Designing a minibinder against UPF0213 protein BH0048

Target, UPF0213 protein BH0048: MNHYVYILECKDGSWYTGYTTDVDRRIKKHASGKGAKYTRGRGPFRLVATWAFPSKEEAMRWEYEVKHLSRRKKEQLVSLKGGPYENTTKLSTT

Starting binder, 90 residues: SIREEYERLMERILASIPDDEEHREMKEDVEFLLDLLRSGEFSDRFLHIVMVEARKKFNSMPATDETKEHLKELDALNQKYLEEEKAKKQ

Predicted complex (target, then binder):
């Protein structure tokens, strides 16, 4: 079973970092207003990045450290992961 | 420490990247990695995951003898981390 850390971009451009075992289901919950207090009313959402881990402990540690990165460092981390040849977790513009 | 070994290797990699517009993004990536390594704020596990991600992106580096040697060294450090973590759990 995979454990995921993800970053969502909200309507206002802010980024939300979260944990889940099912990314698609979790995004649907955010979209319906049932995801988290922070994201309520802030849709639509864009999935910026995901990371997969074999254990919850590893995913939660990654989530904690990513969540505490400055926005600039989060952007740099995501850019490193995506690269020019990879765009599955990094959506192009509007 | 493994962190110091990553830092020294990233310094050597940065020095080997041509200083031109074609390689600007790669230089920025390595500079970011050095910033993370030097800050002292991140766990070895976090830094390892970032280095594994970076290793994949470094496949786009020019295929010189020097870059090939650097990538072999990075692969070795990534493996060394896993072996050290296994030893801690025993």
């Amino acid at each position: 079973m995979n454990h995921y850390v993800y970053i969502l971009e909200c309507k206002d451009g802010s980024w939300y970092t979260g944990y889940t075992t099912d990314v698609d289901r979790r995004i649907k919950k955010h979209a319906s207003g049932k995801g988290a207090k922070y994201t309520r009313g802030r849709g639509p959402f864009r999935l910026v990045a995901t990371w997969a881990f074999p254990s919850k402990e590893e995913a939660m540690r990654w989530e904690y450290e990513v969540k505490h990165l400055s926005r600039r460092k989060k952007e740099q981390l995501v850019s490193l992961k995506g690269g020019p040849y990879e765009n599955t977790t990094k959506l192009s513009t509007t | 420490s493994i962190r110091e070994e990553y830092e020294r290797l990233m310094e050597r990699i940065l020095a080997s990247i041509p200083d031109d517009e074609e390689h600007r993004e790669m230089k920025e990536d390595v500079e970011f990695l050095l910033d993370l390594l030097r800050s002292g704020e991140f766990s070895d596990r976090f830094l390892h995951i970032v280095m594994v991600e970076a290793r994949k992106k470094f496949n786009s580096m020019p295929a010189t003898d020097e870059t090939k040697e650097h990538l072999k060294e990075l692969d070795a450090l990534n493996q060394k981390y896993l072996e050290e973590e296994k030893a801690k759990k025993q």

The binder meets a largely helical site on the target. From binder helix 2, D29 lies against target L80, F32 covers target K73, Q76 and L77, and D35 and L36 meet target K73. In the following loop, F42 touches target L69 and S43 hydrogen-bonds to target E65. Binder helix 3 gathers F46, I49 and V50 around target W62, while its R45, E53 and K57 make polar contacts with target E58, K81 and S79, respectively.

Every structure and effect on binding described here comes from computation, with nothing measured by experiment. Each step makes a substitution in the parent sequence, the best binder so far.

1. V50→D. Predicted affinity falls sharply. The valine in helix 3 rests on target W62, whereas aspartate only grazes target W62, L77 and L80. The binder shifts, and its L36 leaves target K73. The likely cost is that of placing a charge among nonpolar side chains.

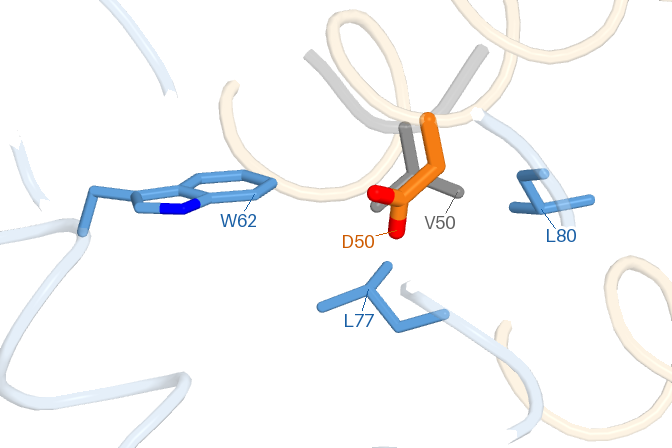
V50→D, with the old side chain in gray, the new one in orange, and target W62, L77 and L80 in blue. In every panel, a dashed line is a polar contact in that particular model; the discussion ignores those that don't recur across predictions.

2. V50→Y. The predicted effect is strongly negative. With tyrosine replacing the valine beside target W62, the binder cannot be placed reliably, so there are no new contacts to interpret. Together with step 1, this suggests a position suited to a small, nonpolar side chain.

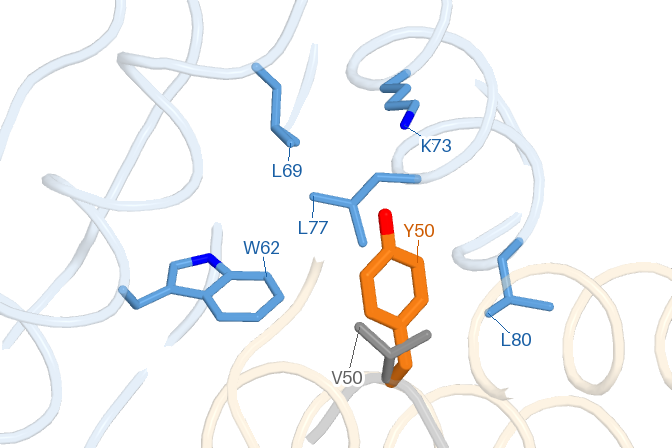
V50→Y with target W62, L69, K73, L77 and L80.

3. E25→F. Predicted affinity is essentially unchanged, and the parent sequence keeps E25. This helix 2 glutamate only brushes target S79, and phenylalanine finds no lasting partner. A hydrophobic ring presumably adds little when it has no surface to cover.

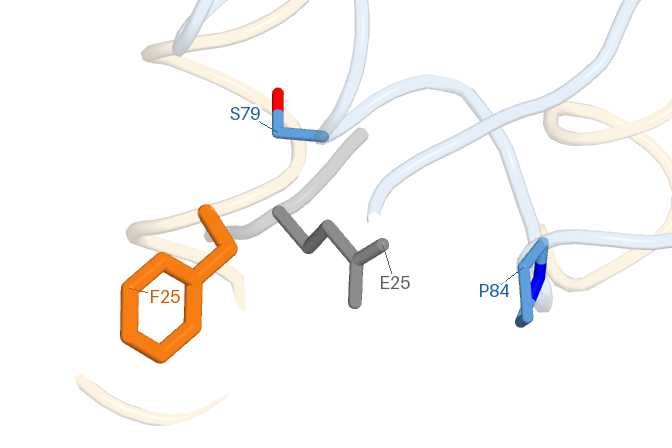
E25→F with target S79 and P84.

4. F32→V. There is a large fall in predicted affinity. The ring in helix 2 spans target K73, Q76 and L77, while valine reaches target Q76 and L80. Binder L36 loses target K73, and binder S43 loses its backbone hydrogen bond to target E65. New contacts, including a salt bridge from binder D35 to target R72, evidently do not compensate.

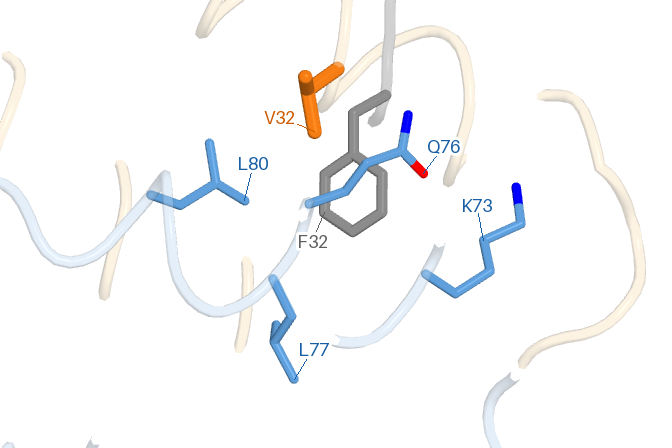
F32→V with target K73, Q76, L77 and L80.

5. F32→S. Predicted affinity again falls steeply. Of the ring's target partners, serine retains only Q76. The binder moves, bringing its L33, F42 and R45 against target L80, K73 and R61, respectively, and giving up the same S43 backbone bond. Both smaller residues seem to lack the broad surface needed to seat helix 2.

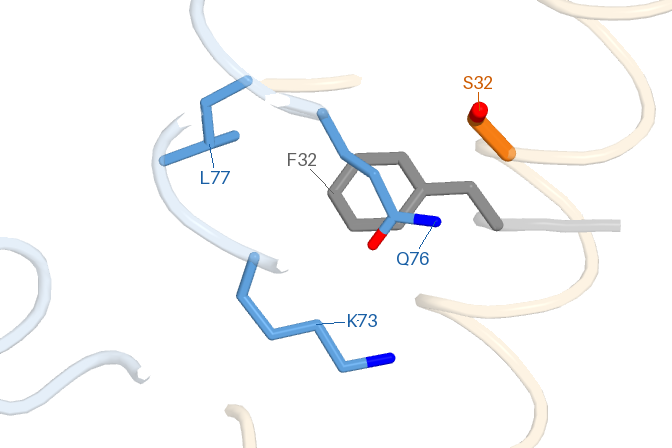
F32→S with target K73, Q76 and L77.

6. E53→M. The predicted effect is positive, and M53 enters the parent sequence. The glutamate in helix 3 lies against target K81 and forms a salt bridge with it. Methionine instead settles against target W51, W62, L77 and L80. Covering this hydrophobic patch with a flexible, nonpolar chain appears to be worth more than the ion pair, which must compete with water.

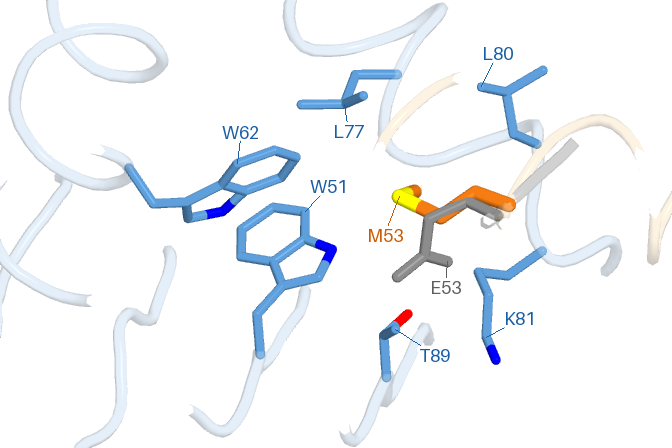
E53→M with target W51, W62, L77, L80 and K81.

7. D29→F. Predicted affinity falls by a wide margin. Both side chains lie on target L80 from helix 2, but with phenylalanine present, binder F32 loses target L77 and binder M53 loses target W51. The bulky ring may disturb the neighboring packing while gaining no new partner.

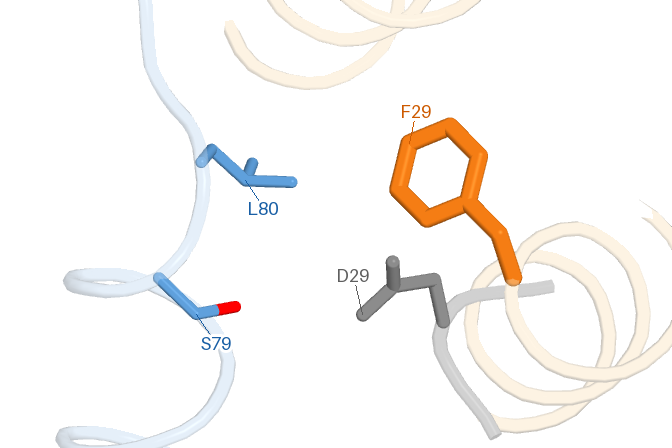
D29→F with target S79 and L80.

8. D29→L. The predicted effect is neutral, so D29 stays. Leucine keeps the contact with target L80, although binder M53 loses target W51 and binder K57 loses its hydrogen bond to the target S79 backbone. The charge at position 29 therefore seems dispensable, which points to the ring's size or shape as the trouble in step 7.

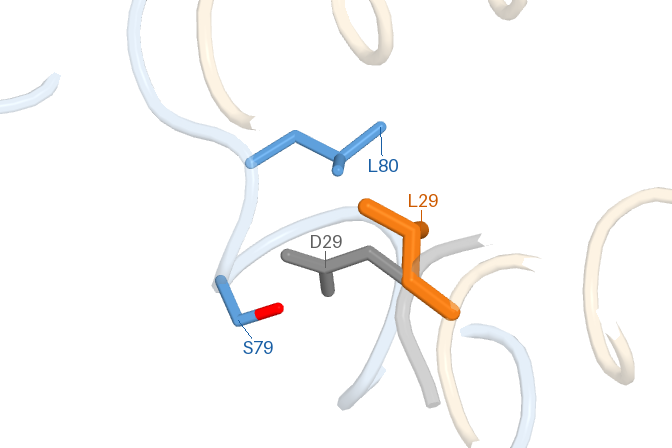
D29→L with target S79 and L80.

9. L36→Y. Predicted affinity holds level, and the substitution is not kept. Like leucine, tyrosine at this helix 2 position leans on target K73, and it adds a hydrogen bond to that residue's backbone. However, binder F32 loses target K73 and L77, and binder D29 loses target L80. The gain and the losses plausibly cancel.

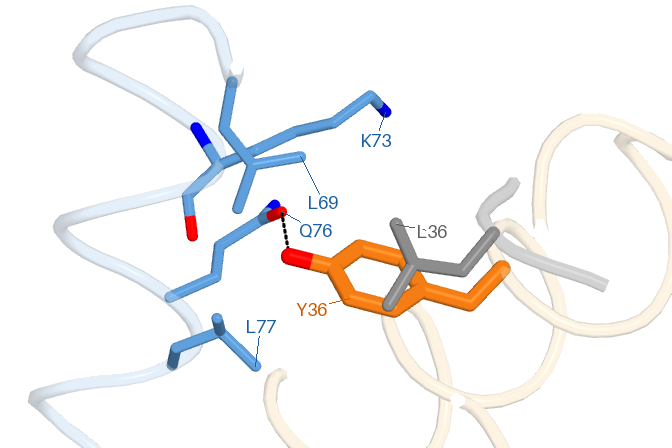
L36→Y with target L69, K73, Q76 and L77.

10. K56→E. Little changes in predicted affinity, and K56 remains. Neither side chain at this helix 3 position holds a consistent contact with the target in this parent sequence, which probably explains why even a charge reversal is tolerated.

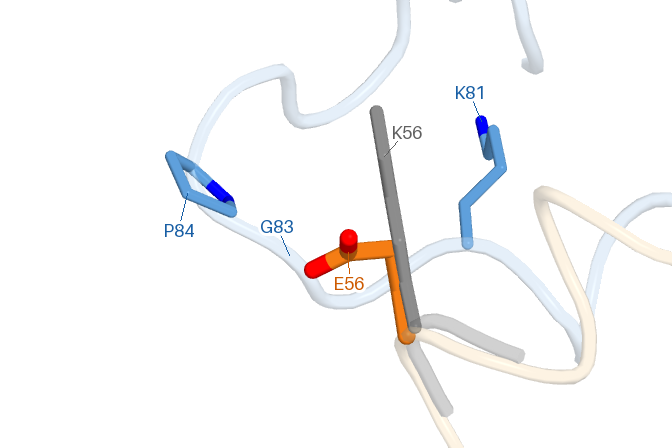
K56→E with target K81, G83 and P84.

11. A54→M. The predicted effect is negative. Alanine in helix 3 only skims target L80, and the longer methionine does no more. Meanwhile, binder M53 loses target W51, and binder R45 comes close to another positive charge, target R61. The extra bulk may nudge the helix without adding useful packing.

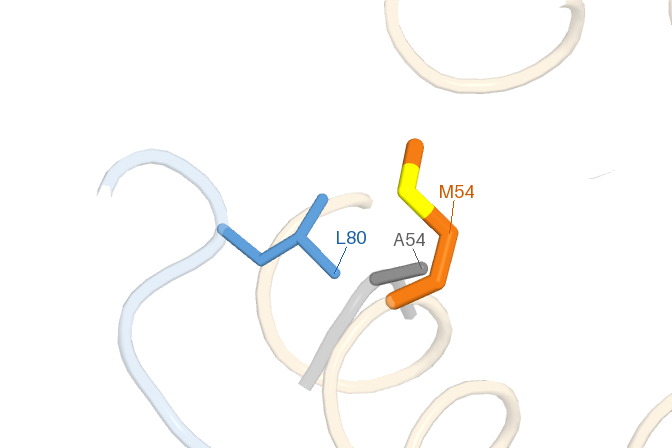
A54→M with target L80.

12. L33→V. Predicted affinity stays about where it is, and the parent sequence retains L33. Leucine and valine both make only glancing contact with target L80 from helix 2, so shortening this side chain apparently removes little from the interface.

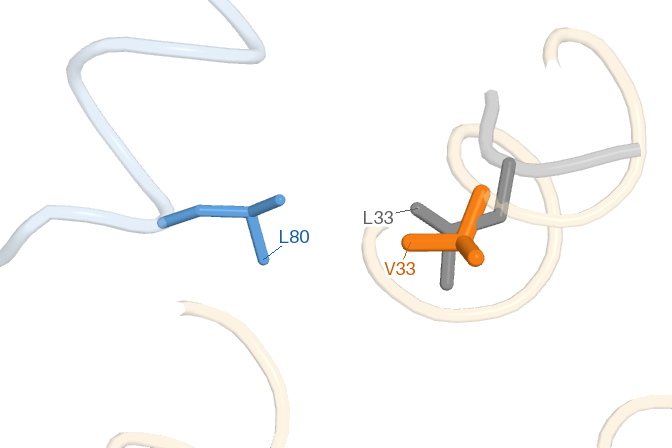
L33→V with target L80.

13. M53→R. Predicted affinity falls. Arginine hydrogen-bonds to the backbone of target A52 but gives up methionine's packing against target W51, W62, L77 and L80. Methionine now outperforms both an acidic and a basic residue here, suggesting that nonpolar contact is what this position rewards.

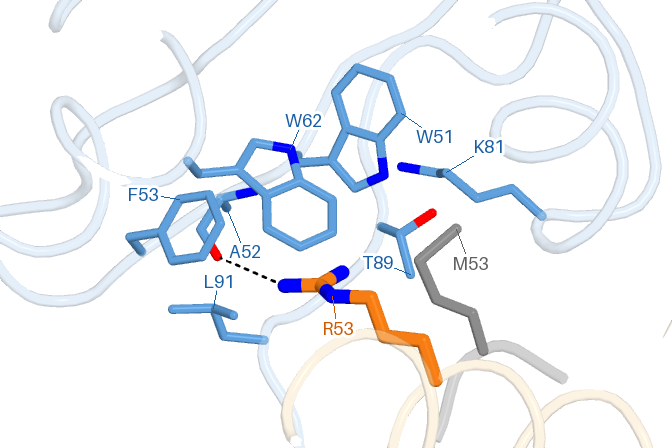
M53→R with target W51, A52, F53, W62 and K81.

14. F32→Q. The predicted effect is large and negative. In the current parent sequence, the ring covers target K73, Q76, L77 and L80; with glutamine, no dependable model of the complex emerges. Glutamine is longer than valine or serine, so reach alone seems unable to replace a flat, hydrophobic face.

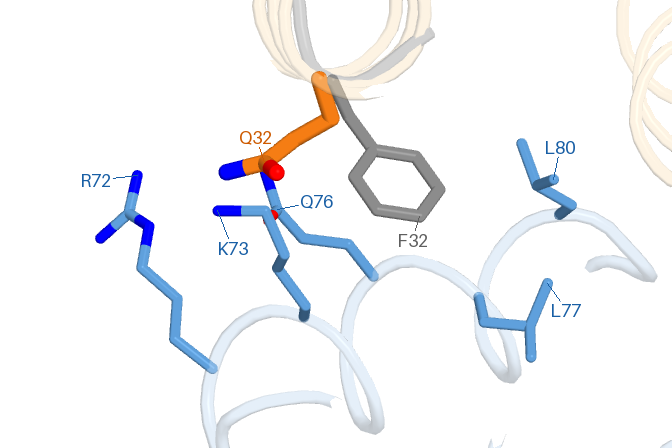
F32→Q, laid onto the parent sequence's pose, with target R72, K73, Q76, L77 and L80.

15. R3→M. Predicted affinity rises, and M3 joins M53 in the parent sequence. The position lies in helix 1, where neither arginine nor methionine makes a persistent contact with the target. The contacts do not explain this gain.

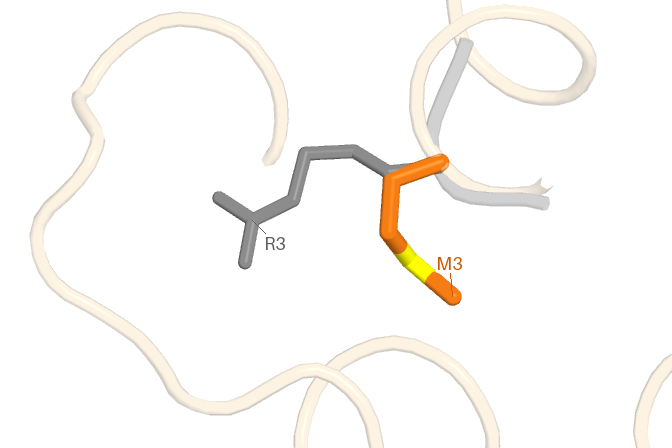
R3→M, with no target residue near enough to be drawn.

16. L33→Y. The effect on predicted affinity is negative. Tyrosine turns leucine's light touch on target L80 into fuller packing, and binder K56 gains a hydrogen bond to the target G83 backbone. Yet binder D29, V50 and M53 lose target L80, W62 and W51, respectively. Since valine is tolerated here, crowding by the larger ring is a reasonable inference.

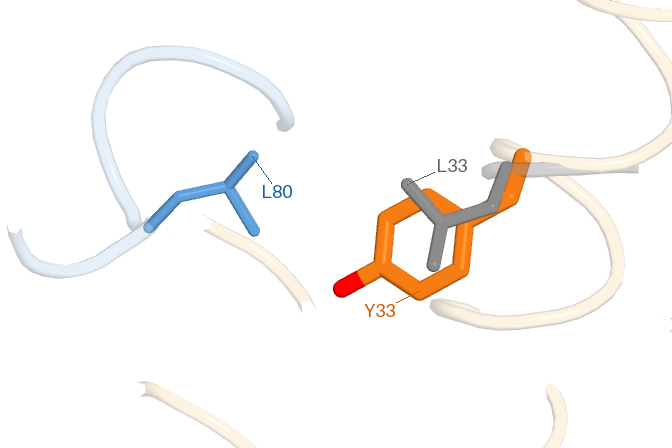
L33→Y with target L80.

17. I49→N. Predicted affinity rises, and N49 is carried forward. In the parent sequence, this helix 3 isoleucine contacts target W62 and Y85; asparagine keeps W62 and exchanges Y85 for P84. Binder M53 also trades target W51 for P84, and binder K56 hydrogen-bonds to the target G83 backbone. The gain may reflect a closer fit of helix 3 against this target loop.

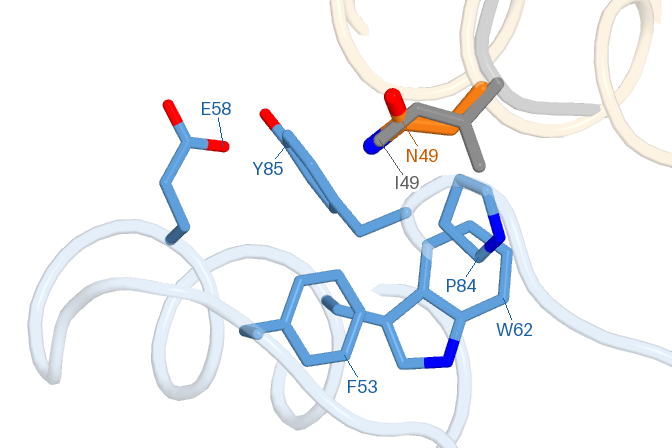
I49→N with target F53, E58, W62, P84 and Y85.

The best design is R3→M + I49→N + E53→M, with a confidently modelled interface and a predicted affinity far above that of the starting binder.

Final binder: SIMEEYERLMERILASIPDDEEHREMKEDVEFLLDLLRSGEFSDRFLHNVMVMARKKFNSMPATDETKEHLKELDALNQKYLEEEKAKKQ

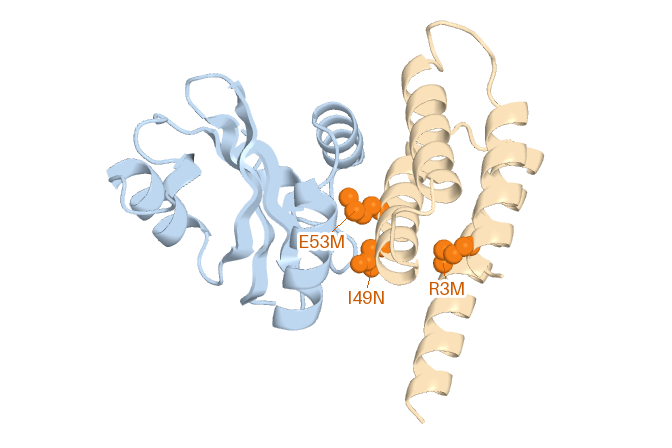
The final complex, with the target in pale blue, the binder in pale orange, and side chains that differ from the start as orange spheres.

The predictions favor a binder that covers the hydrophobic surface formed by target W62, L77 and L80. Among the residues tried, this means phenylalanine at binder position 32, compact nonpolar valine at 50 and flexible methionine at 53. Asparagine is preferred to isoleucine at binder position 49, beside target W62 and P84. Methionine is also favored at binder position 3, for no reason visible at the interface.

Around this center, binder F42 rests on target L69 and binder F46 on target W62 and E65. Binder S43 hydrogen-bonds to target E65, binder R45 pairs with target E58, and binder K56 and K57 bond to the target backbone. Of these supporting positions, only 56 is varied, with no clear effect at that stage, so their importance is uncertain.

The predictions disfavor charge at binder positions 50 and 53, smaller or polar replacements for F32, aromatic rings at 29, 33 and 50, and a long side chain at 54. They suggest judging each new contact together with the existing packing it displaces.